Client: A phenylalanine on a helix stands out at this site on an Lrp/AsnC family transcriptional regulator from the TACK group.

The target sequence: MVEAFIFIVAEPNKIDKVGTEVRKIENVKEAYAVTGEFDIVIKVEAKDFSELSKVVKDKLLNIAGVVKTTTSVVIERY

The starting nanobody: EVQLVESGGGLVQPGGSLRLSCAASGFIYDRDLMSWVRQAPGKGLEWVSYIVEKYNYTNYADSVKGRFTISRDNSKNTLYLQMNSLRAEDTASYYCARFGIYYDGEIVWGQGTLVTVSS

Folding the sequences together gives this model.
Amino acid sequence: MVEAFIFIVAEPNKIDKVGTEVRKIENVKEAYAVTGEFDIVIKVEAKDFSELSKVVKDKLLNIAGVVKTTTSVVIERY
Amino acid sequence: EVQLVESGGGLVQPGGSLRLSCAASGFIYDRDLMSWVRQAPGKGLEWVSYIVEKYNYTNYADSVKGRFTISRDNSKNTLYLQMNSLRAEDTASYYCARFGIYYDGEIVWGQGTLVTVSS
Repeated sequence: MVEAFIFIVAEPNKIDKVGTEVRKIENVKEAYAVTGEFDIVIKVEAKDFSELSKVVKDKLLNIAGVVKTTTSVVIERY
Repeated sequence: EVQLVESGGGLVQPGGSLRLSCAASGFIYDRDLMSWVRQAPGKGLEWVSYIVEKYNYTNYADSVKGRFTISRDNSKNTLYLQMNSLRAEDTASYYCARFGIYYDGEIVWGQGTLVTVSS
């Protein structure tokens, strides 16, 4: 089981659409629009890194309005 | 472009040891996950271990904890897997893999090296 936070840059006029679409993905457990250098932050769970890669490549990047993603894998919970 | 080349596989008896190497060419960020992944005959992929250089963090699958050690030599841009107390169940093709946080989920794979554990 792998957990990650994925930071998404969206086209300015597509932030709400991207937020709505990412919530439809089963792996996405939490989704937030945020201020700062990223527009949307999601928490995802995957069986392994191969599934995590597919979530990003095959699902997130195929959503109209997604510009780029940064994936931060959780290594420790406090 | 990053390329990964594994070596060090071979035939070994149960209880034996092997050390796998993965030579990387190209730039690897210190926050990327450098991993060893194996595929036993007729089975799916199993992520065996990974290391994240920035945090000096290592992770192991339960099936190999206490027997395998992942390490990295940054001066040689080389990843290692020391495999001790090998079992027949460890027989697999072993792949080096890079999961990069800035590469939109992309995994770079090596070609693999075969480890056979048999009497």

How do they meet?

Consultant: That residue is the target's Phe49, numbering each chain sequentially rather than by an antibody scheme. The binder's Leu33, Trp47, Tyr50 and Phe99 surround it, while CDR3 runs between that helix and the target strand carrying Thr69 to Thr71. All structures and changes in binding here are computed, with no measurement to confirm them.

Client: Round 1 makes Y55T/D104Q/G105A in the binder. What happens?

Consultant: Tyr55 in CDR2 rests on target Ile75. In CDR3, Asp104 touches target Leu61 and hydrogen-bonds to Thr69, and the Gly105 backbone bonds to target Ser53. The set is predicted to be strongly harmful, leaving no reliable binding pose. A longer side chain at 104 may misplace the Thr69 bonds, though no replacement is isolated.

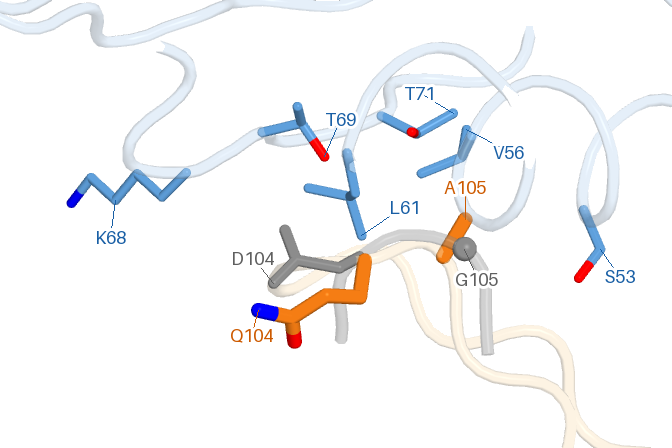
D104Q/G105A near target Ser53, Leu61 and Thr69, with old side chains gray, new ones orange and target residues blue. Dashes in these pictures mark polar contacts in a single prediction; the description keeps to bonds found in a majority of the models.

Client: Round 2 tries I101G/G105D.

Consultant: Ile101 lies against target Thr71 and pairs with its backbone, while Gly105 bonds to target Ser53. This is computed to be very unfavorable, and the nanobody's placement becomes uncertain. Glycine at 101 may make the loop too flexible to pair steadily.

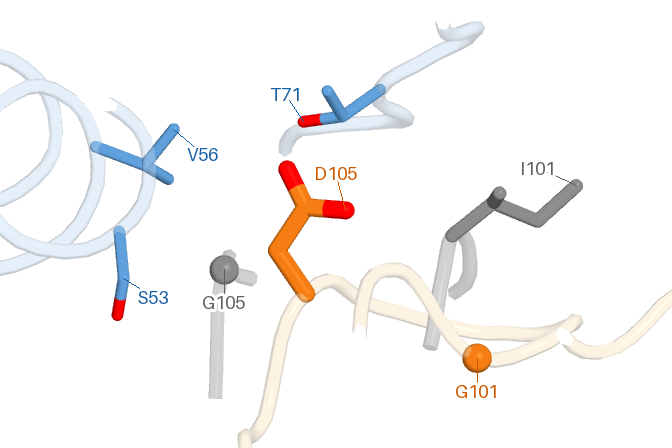
I101G/G105D overlaid on the earlier pose, beside target Ser53, Val56 and Thr71.

Client: And Y57S/D104L/G105L in round 3?

Consultant: Tyr57 in CDR2 touches target Ile75 and bonds to its backbone, and Asp104 and Gly105 hold target Thr69 and Ser53. The combination is predicted to be severely harmful, with no dependable pose. Leucine's side chain cannot hydrogen-bond to Thr69, which probably contributes.

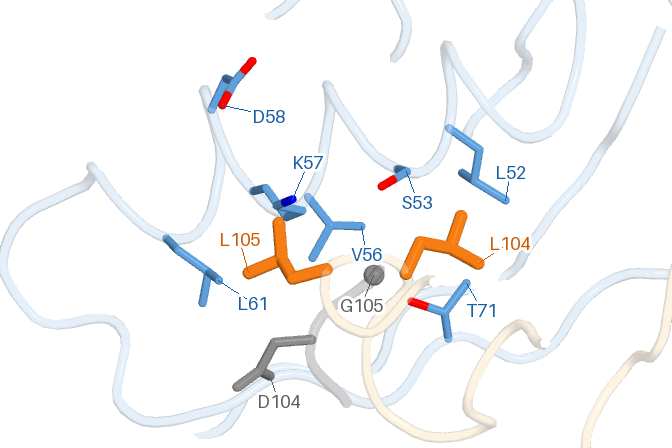
D104L/G105L overlaid on the earlier pose, near target Ser53, Val56 and Leu61.

Client: What about round 4, Y50M/F99M/D104N?

Consultant: Tyr50 contacts target Phe49, Phe99 sits among target Phe49, Leu52, Ser53 and Thr71, and Asp104 bonds to target Thr69. Together the replacements are computed to be highly unfavorable. No clear complex forms, perhaps because two aromatic neighbors of Phe49 become flexible chains.

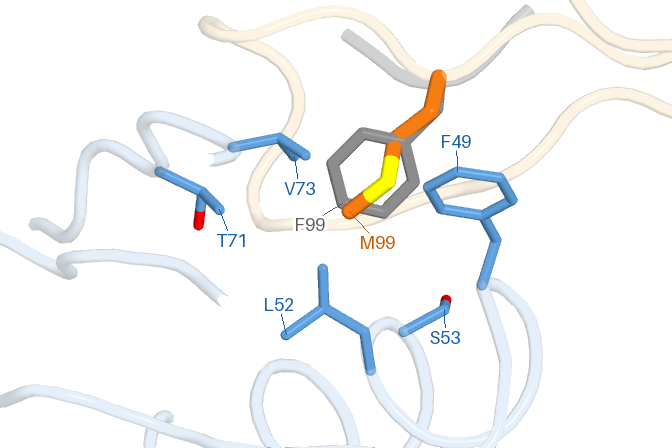
F99M among target Phe49, Leu52, Ser53 and Thr71.

Client: Round 5 is I101Q/D104Y/E106D.

Consultant: Ile101 and Asp104 hold the target strand, whereas Glu106 only grazes target Ser53 and Lys57. Changing all three is predicted to be very harmful, and the pose is unresolved. Tyrosine may be too large for the spot beside target Thr69.

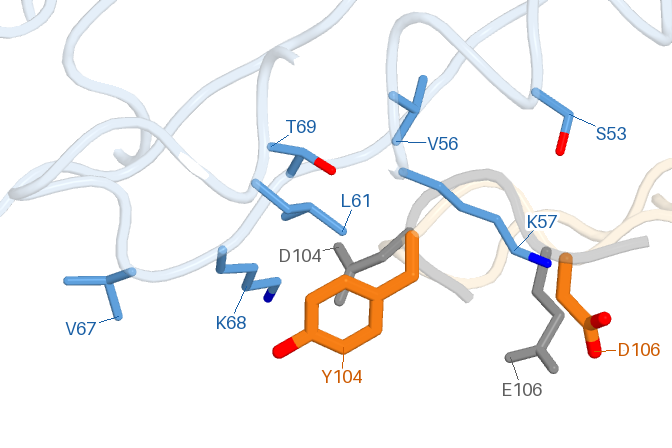
D104Y/E106D near target Ser53, Lys57, Leu61 and Thr69.

Client: How does G105V/I107V fare in round 6?

Consultant: Both original residues meet target Ser53, Gly105 through its backbone and Ile107 by packing. The pair is computed to be strongly unfavorable, without a trustworthy pose. A branched valine at 105 might crowd the helix, although the shorter side chain at 107 could also matter.

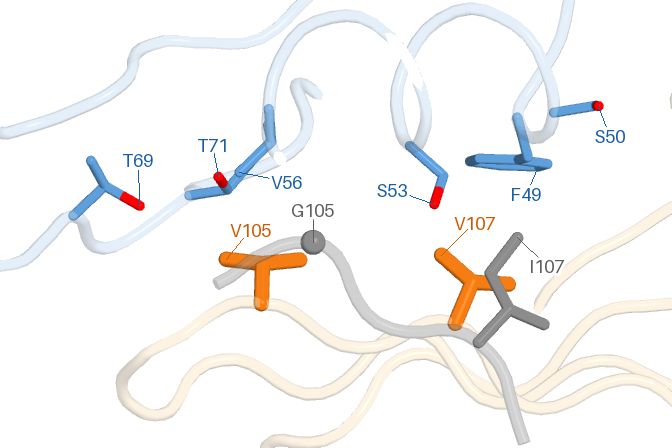
G105V/I107V beside target Ser50, Ser53 and Val56.

Client: Round 7 brings Y55F/Y102G/I107V.

Consultant: Tyr55, Tyr102 and Ile107 lean on target Ile75, Thr70 and Ser53 respectively. Replacing them is predicted to be highly harmful. The model settles on no firm arrangement, possibly because glycine removes the Thr70 contact and loosens CDR3.

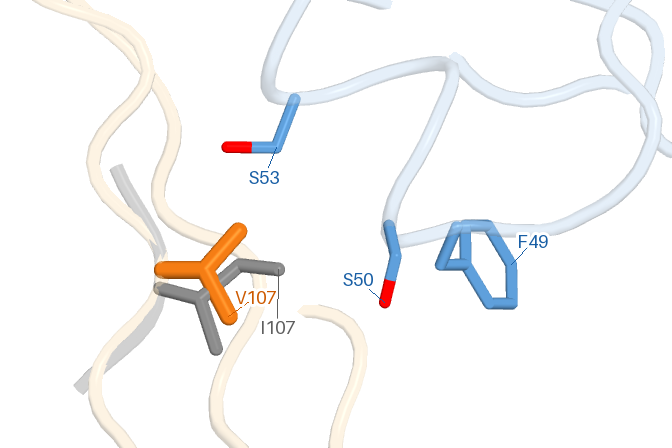
I107V near target Phe49, Ser50 and Ser53.

Client: And round 8, Y55N/F99Y/Y102G?

Consultant: Tyr55 and Tyr102 cover target Ile75 and Thr70, with Phe99 tucked between helix and strand. This set is computed to be very unfavorable and yields no credible pose. An added hydroxyl at 99 may be costly to bury near target Leu52, but two other rings disappear at the same time.

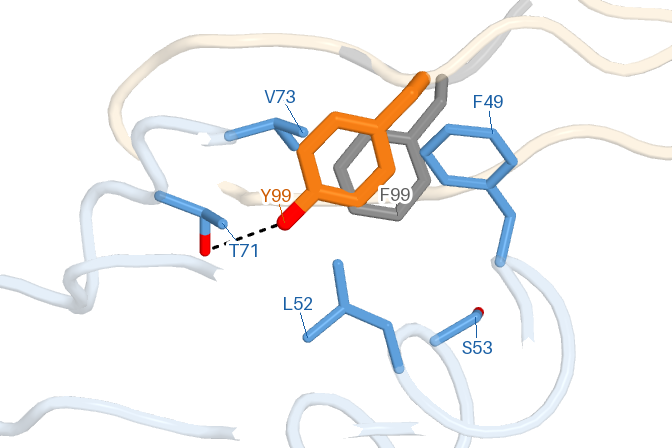
F99Y among target Phe49, Leu52 and Thr71.

Client: Round 9 combines L33Y/Y55W/F99Y.

Consultant: Leu33 in CDR1 touches target Phe49 and Val73, Tyr55 meets target Ile75, and Phe99 also adjoins Phe49. Enlarging all three is predicted to be severely harmful. The pose is uncertain, and crowding around Phe49 is a plausible cause.

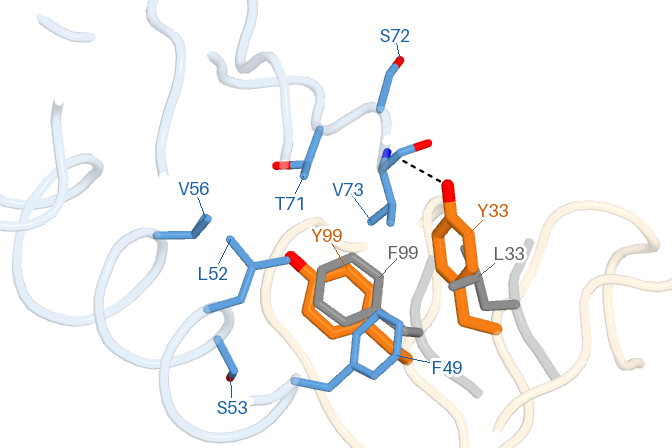
L33Y/F99Y around target Phe49, Leu52 and Val73.

Client: What does I101V/D104N do in round 10?

Consultant: Ile101 pairs with target Thr71, and Asp104 engages target Leu61 and Thr69. The change is predicted to be helpful, and this becomes the working design. Val101 keeps the backbone bond, though its packing against Thr71 drops out here, and Asn104 keeps all the aspartate's contacts.

A neutral amide may be easier to bury beside Leu61 than a charge, and valine suits strand-like backbones, but neither earns the credit alone. It also suggests that round 4's trouble lies with the methionines.

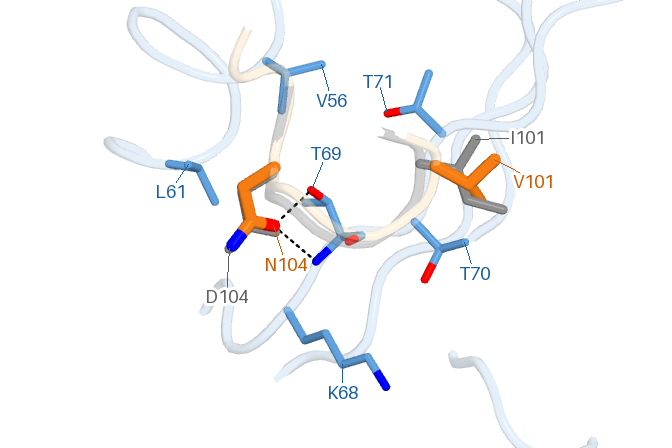
I101V/D104N beside target Leu61, Thr69 and Thr71.

Client: Round 11 applies Y57A/Y102I/N104S to that design.

Consultant: Tyr57 holds target Ile75, Tyr102 touches target Thr70, and Asn104 bridges target Leu61 and Thr69. The result is computed to be strongly unfavorable, with no reliable placement. Serine may be too short to bridge, and the loss of both rings may add to the cost.

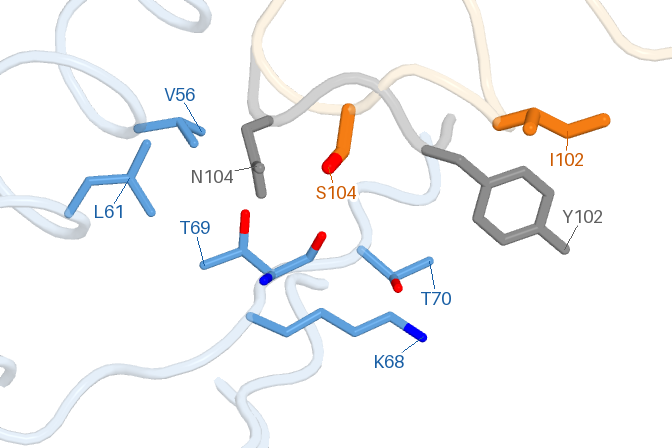
Y102I/N104S overlaid on the earlier pose, near target Leu61, Thr69 and Thr70.

Client: And L33P/G105A/I107L in round 12?

Consultant: Leu33 contacts target Phe49 and Val73, while Gly105 and Ile107 meet target Ser53. This trio is computed to be favorable and joins the working design. Pro33 retains only Phe49, Leu107 shifts to target Ser50, and Ala105 keeps the Ser53 bond while reaching target Val56. Elsewhere, binder Tyr57 loses its hydrogen bond to target Ile75.

Alanine's methyl may fill a small hydrophobic gap, and proline may stiffen CDR1, though their effects cannot be separated. G105A also appears in round 1, so a failed set does not condemn every member.

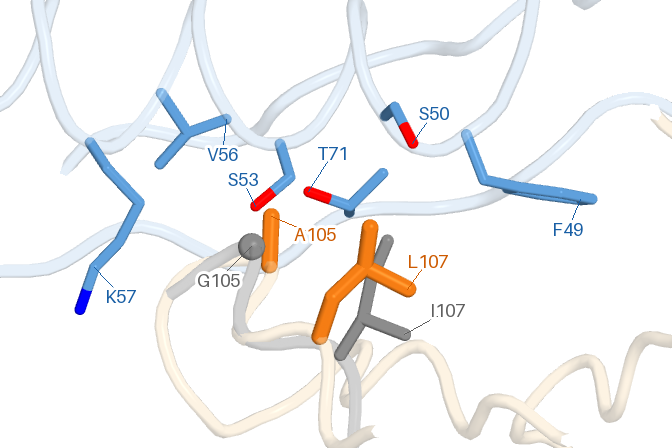
G105A/I107L against target Ser50, Ser53 and Val56.

Client: Round 13 is Y29S/Y103D.

Consultant: Neither Tyr29 in CDR1 nor Tyr103 in CDR3 touches the target consistently. Replacing them is predicted to be helpful, so both replacements carry forward. The new residues make no lasting contact either, which leaves the gain unexplained.

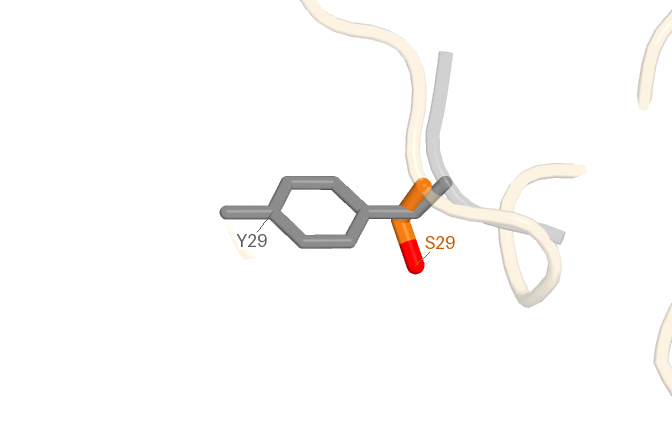
Y29S, with no target residue near enough to draw.

Client: What about P33G/F99Y/N104S in round 14?

Consultant: Pro33 and Phe99 flank target Phe49, and Asn104 bonds to target Thr69. The set is predicted to be very harmful, giving no convincing complex. It may weaken the hold on helix and strand at once.

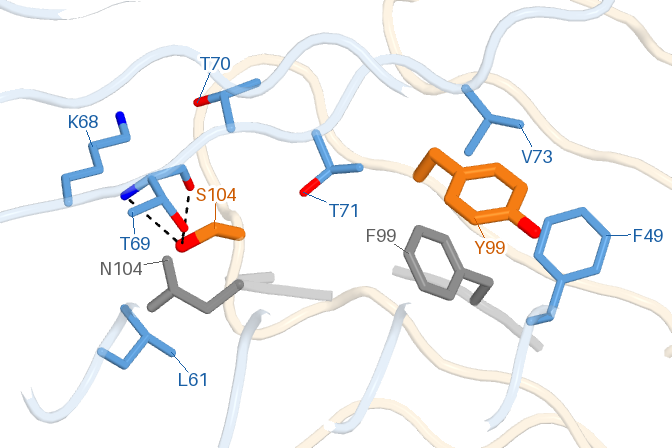
F99Y/N104S near target Phe49, Leu61 and Thr69.

Client: Round 15 tries P33G/L107F.

Consultant: Pro33 rests against target Phe49 and Leu107 against target Ser50. These replacements are computed to be highly unfavorable, and the pose is undefined. Glycine may give up packing and rigidity, or phenylalanine may be too bulky beside the helix.

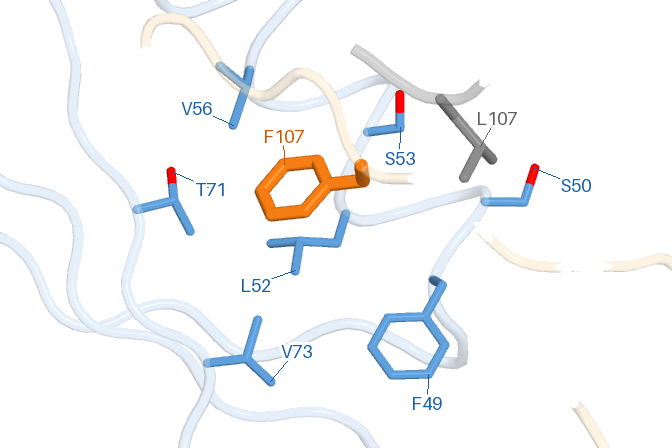
L107F beside target Phe49, Ser50 and Ser53.

Client: And round 16, F99I/N104Y?

Consultant: Phe99 fills the space by target Phe49 and Leu52, and Asn104 sits by target Leu61 and Thr69. The pair is predicted to be severely harmful, with no dependable arrangement. Isoleucine probably cannot fill the ring's place, and tyrosine may overfill the asparagine's.

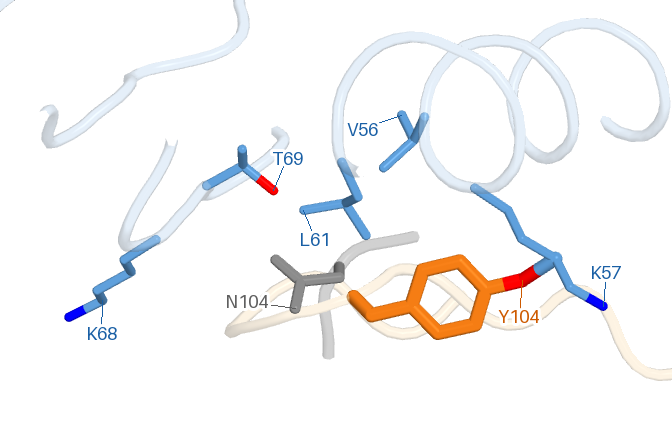
N104Y near target Val56, Leu61 and Thr69.

Client: Round 17 makes Y50R/Y57S/L107W.

Consultant: The binder's Tyr50, Tyr57 and Leu107 touch target Phe49, Ile75 and Ser50 respectively. This combination is computed to be very unfavorable, and no clear pose emerges. A charge beside Phe49, less cover for Ile75 and bulk at 107 could each contribute.

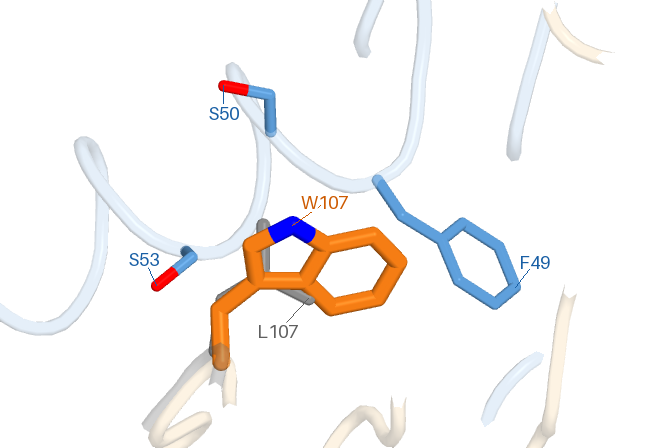
L107W near target Phe49, Ser50 and Ser53.

Client: How does Y57L/A105D fare in round 18?

Consultant: Tyr57 lies on target Ile75, and Ala105 meets target Ser53 and Val56. The change is predicted to be strongly harmful. Yet Leu57 still touches Ile75, and Asp105 keeps alanine's contacts while adding packing and a hydrogen bond with target Thr71. The contacts do not explain the loss, although burying a charge by Val56 might cost more than the new bond returns.

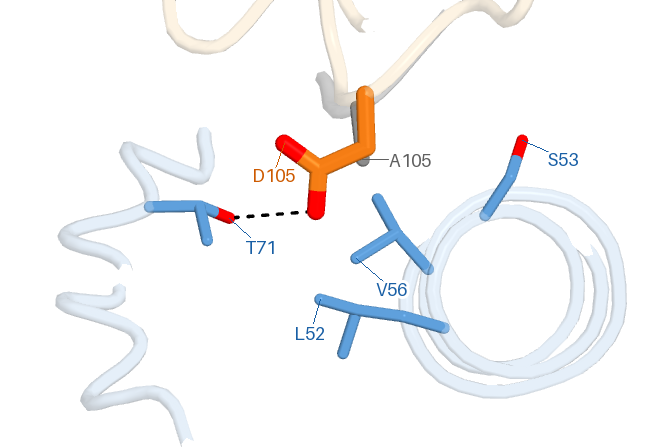
A105D among target Ser53, Val56 and Thr71.

Client: Which design comes out best?

Consultant: The working design from round 13, carrying Y29S/L33P/I101V/Y103D/D104N/G105A/I107L. It is computed to be far more favorable than the start, with a confidently modelled interface in which Val101 does pack against target Thr71.

Its sequence: EVQLVESGGGLVQPGGSLRLSCAASGFISDRDPMSWVRQAPGKGLEWVSYIVEKYNYTNYADSVKGRFTISRDNSKNTLYLQMNSLRAEDTASYYCARFGVYDNAELVWGQGTLVTVSS

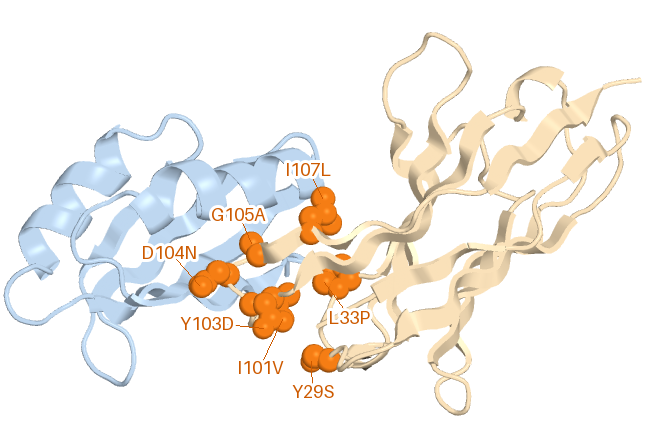
The whole final complex, with the target pale blue, the binder pale orange and side chains that differ from the start as orange spheres.

Client: So what does this target want from a binder?

Consultant: The predictions favor a largely aromatic enclosure for target Phe49, built from binder Trp47, Tyr50 and Phe99 together with Pro33. Along the target strand, they favor a branched hydrophobic residue at binder 101 pairing with Thr71, a tyrosine at 102 over Thr70, and a compact hydrogen-bonding asparagine at 104 facing Thr69. A small Ala105 suits target Val56, an aliphatic Leu107 meets target Ser50, and binder Tyr55 and Tyr57 cover target Ile75.

They disfavor sets that replace Phe99, put glycine at 33, 101 or 102, change the size of 104, exceed alanine at 105, or place a ring at 107. Because every round changes several residues, these warnings apply to combinations, and the safest predicted course is to keep the interface rings and make only modest changes where CDR3 touches the target.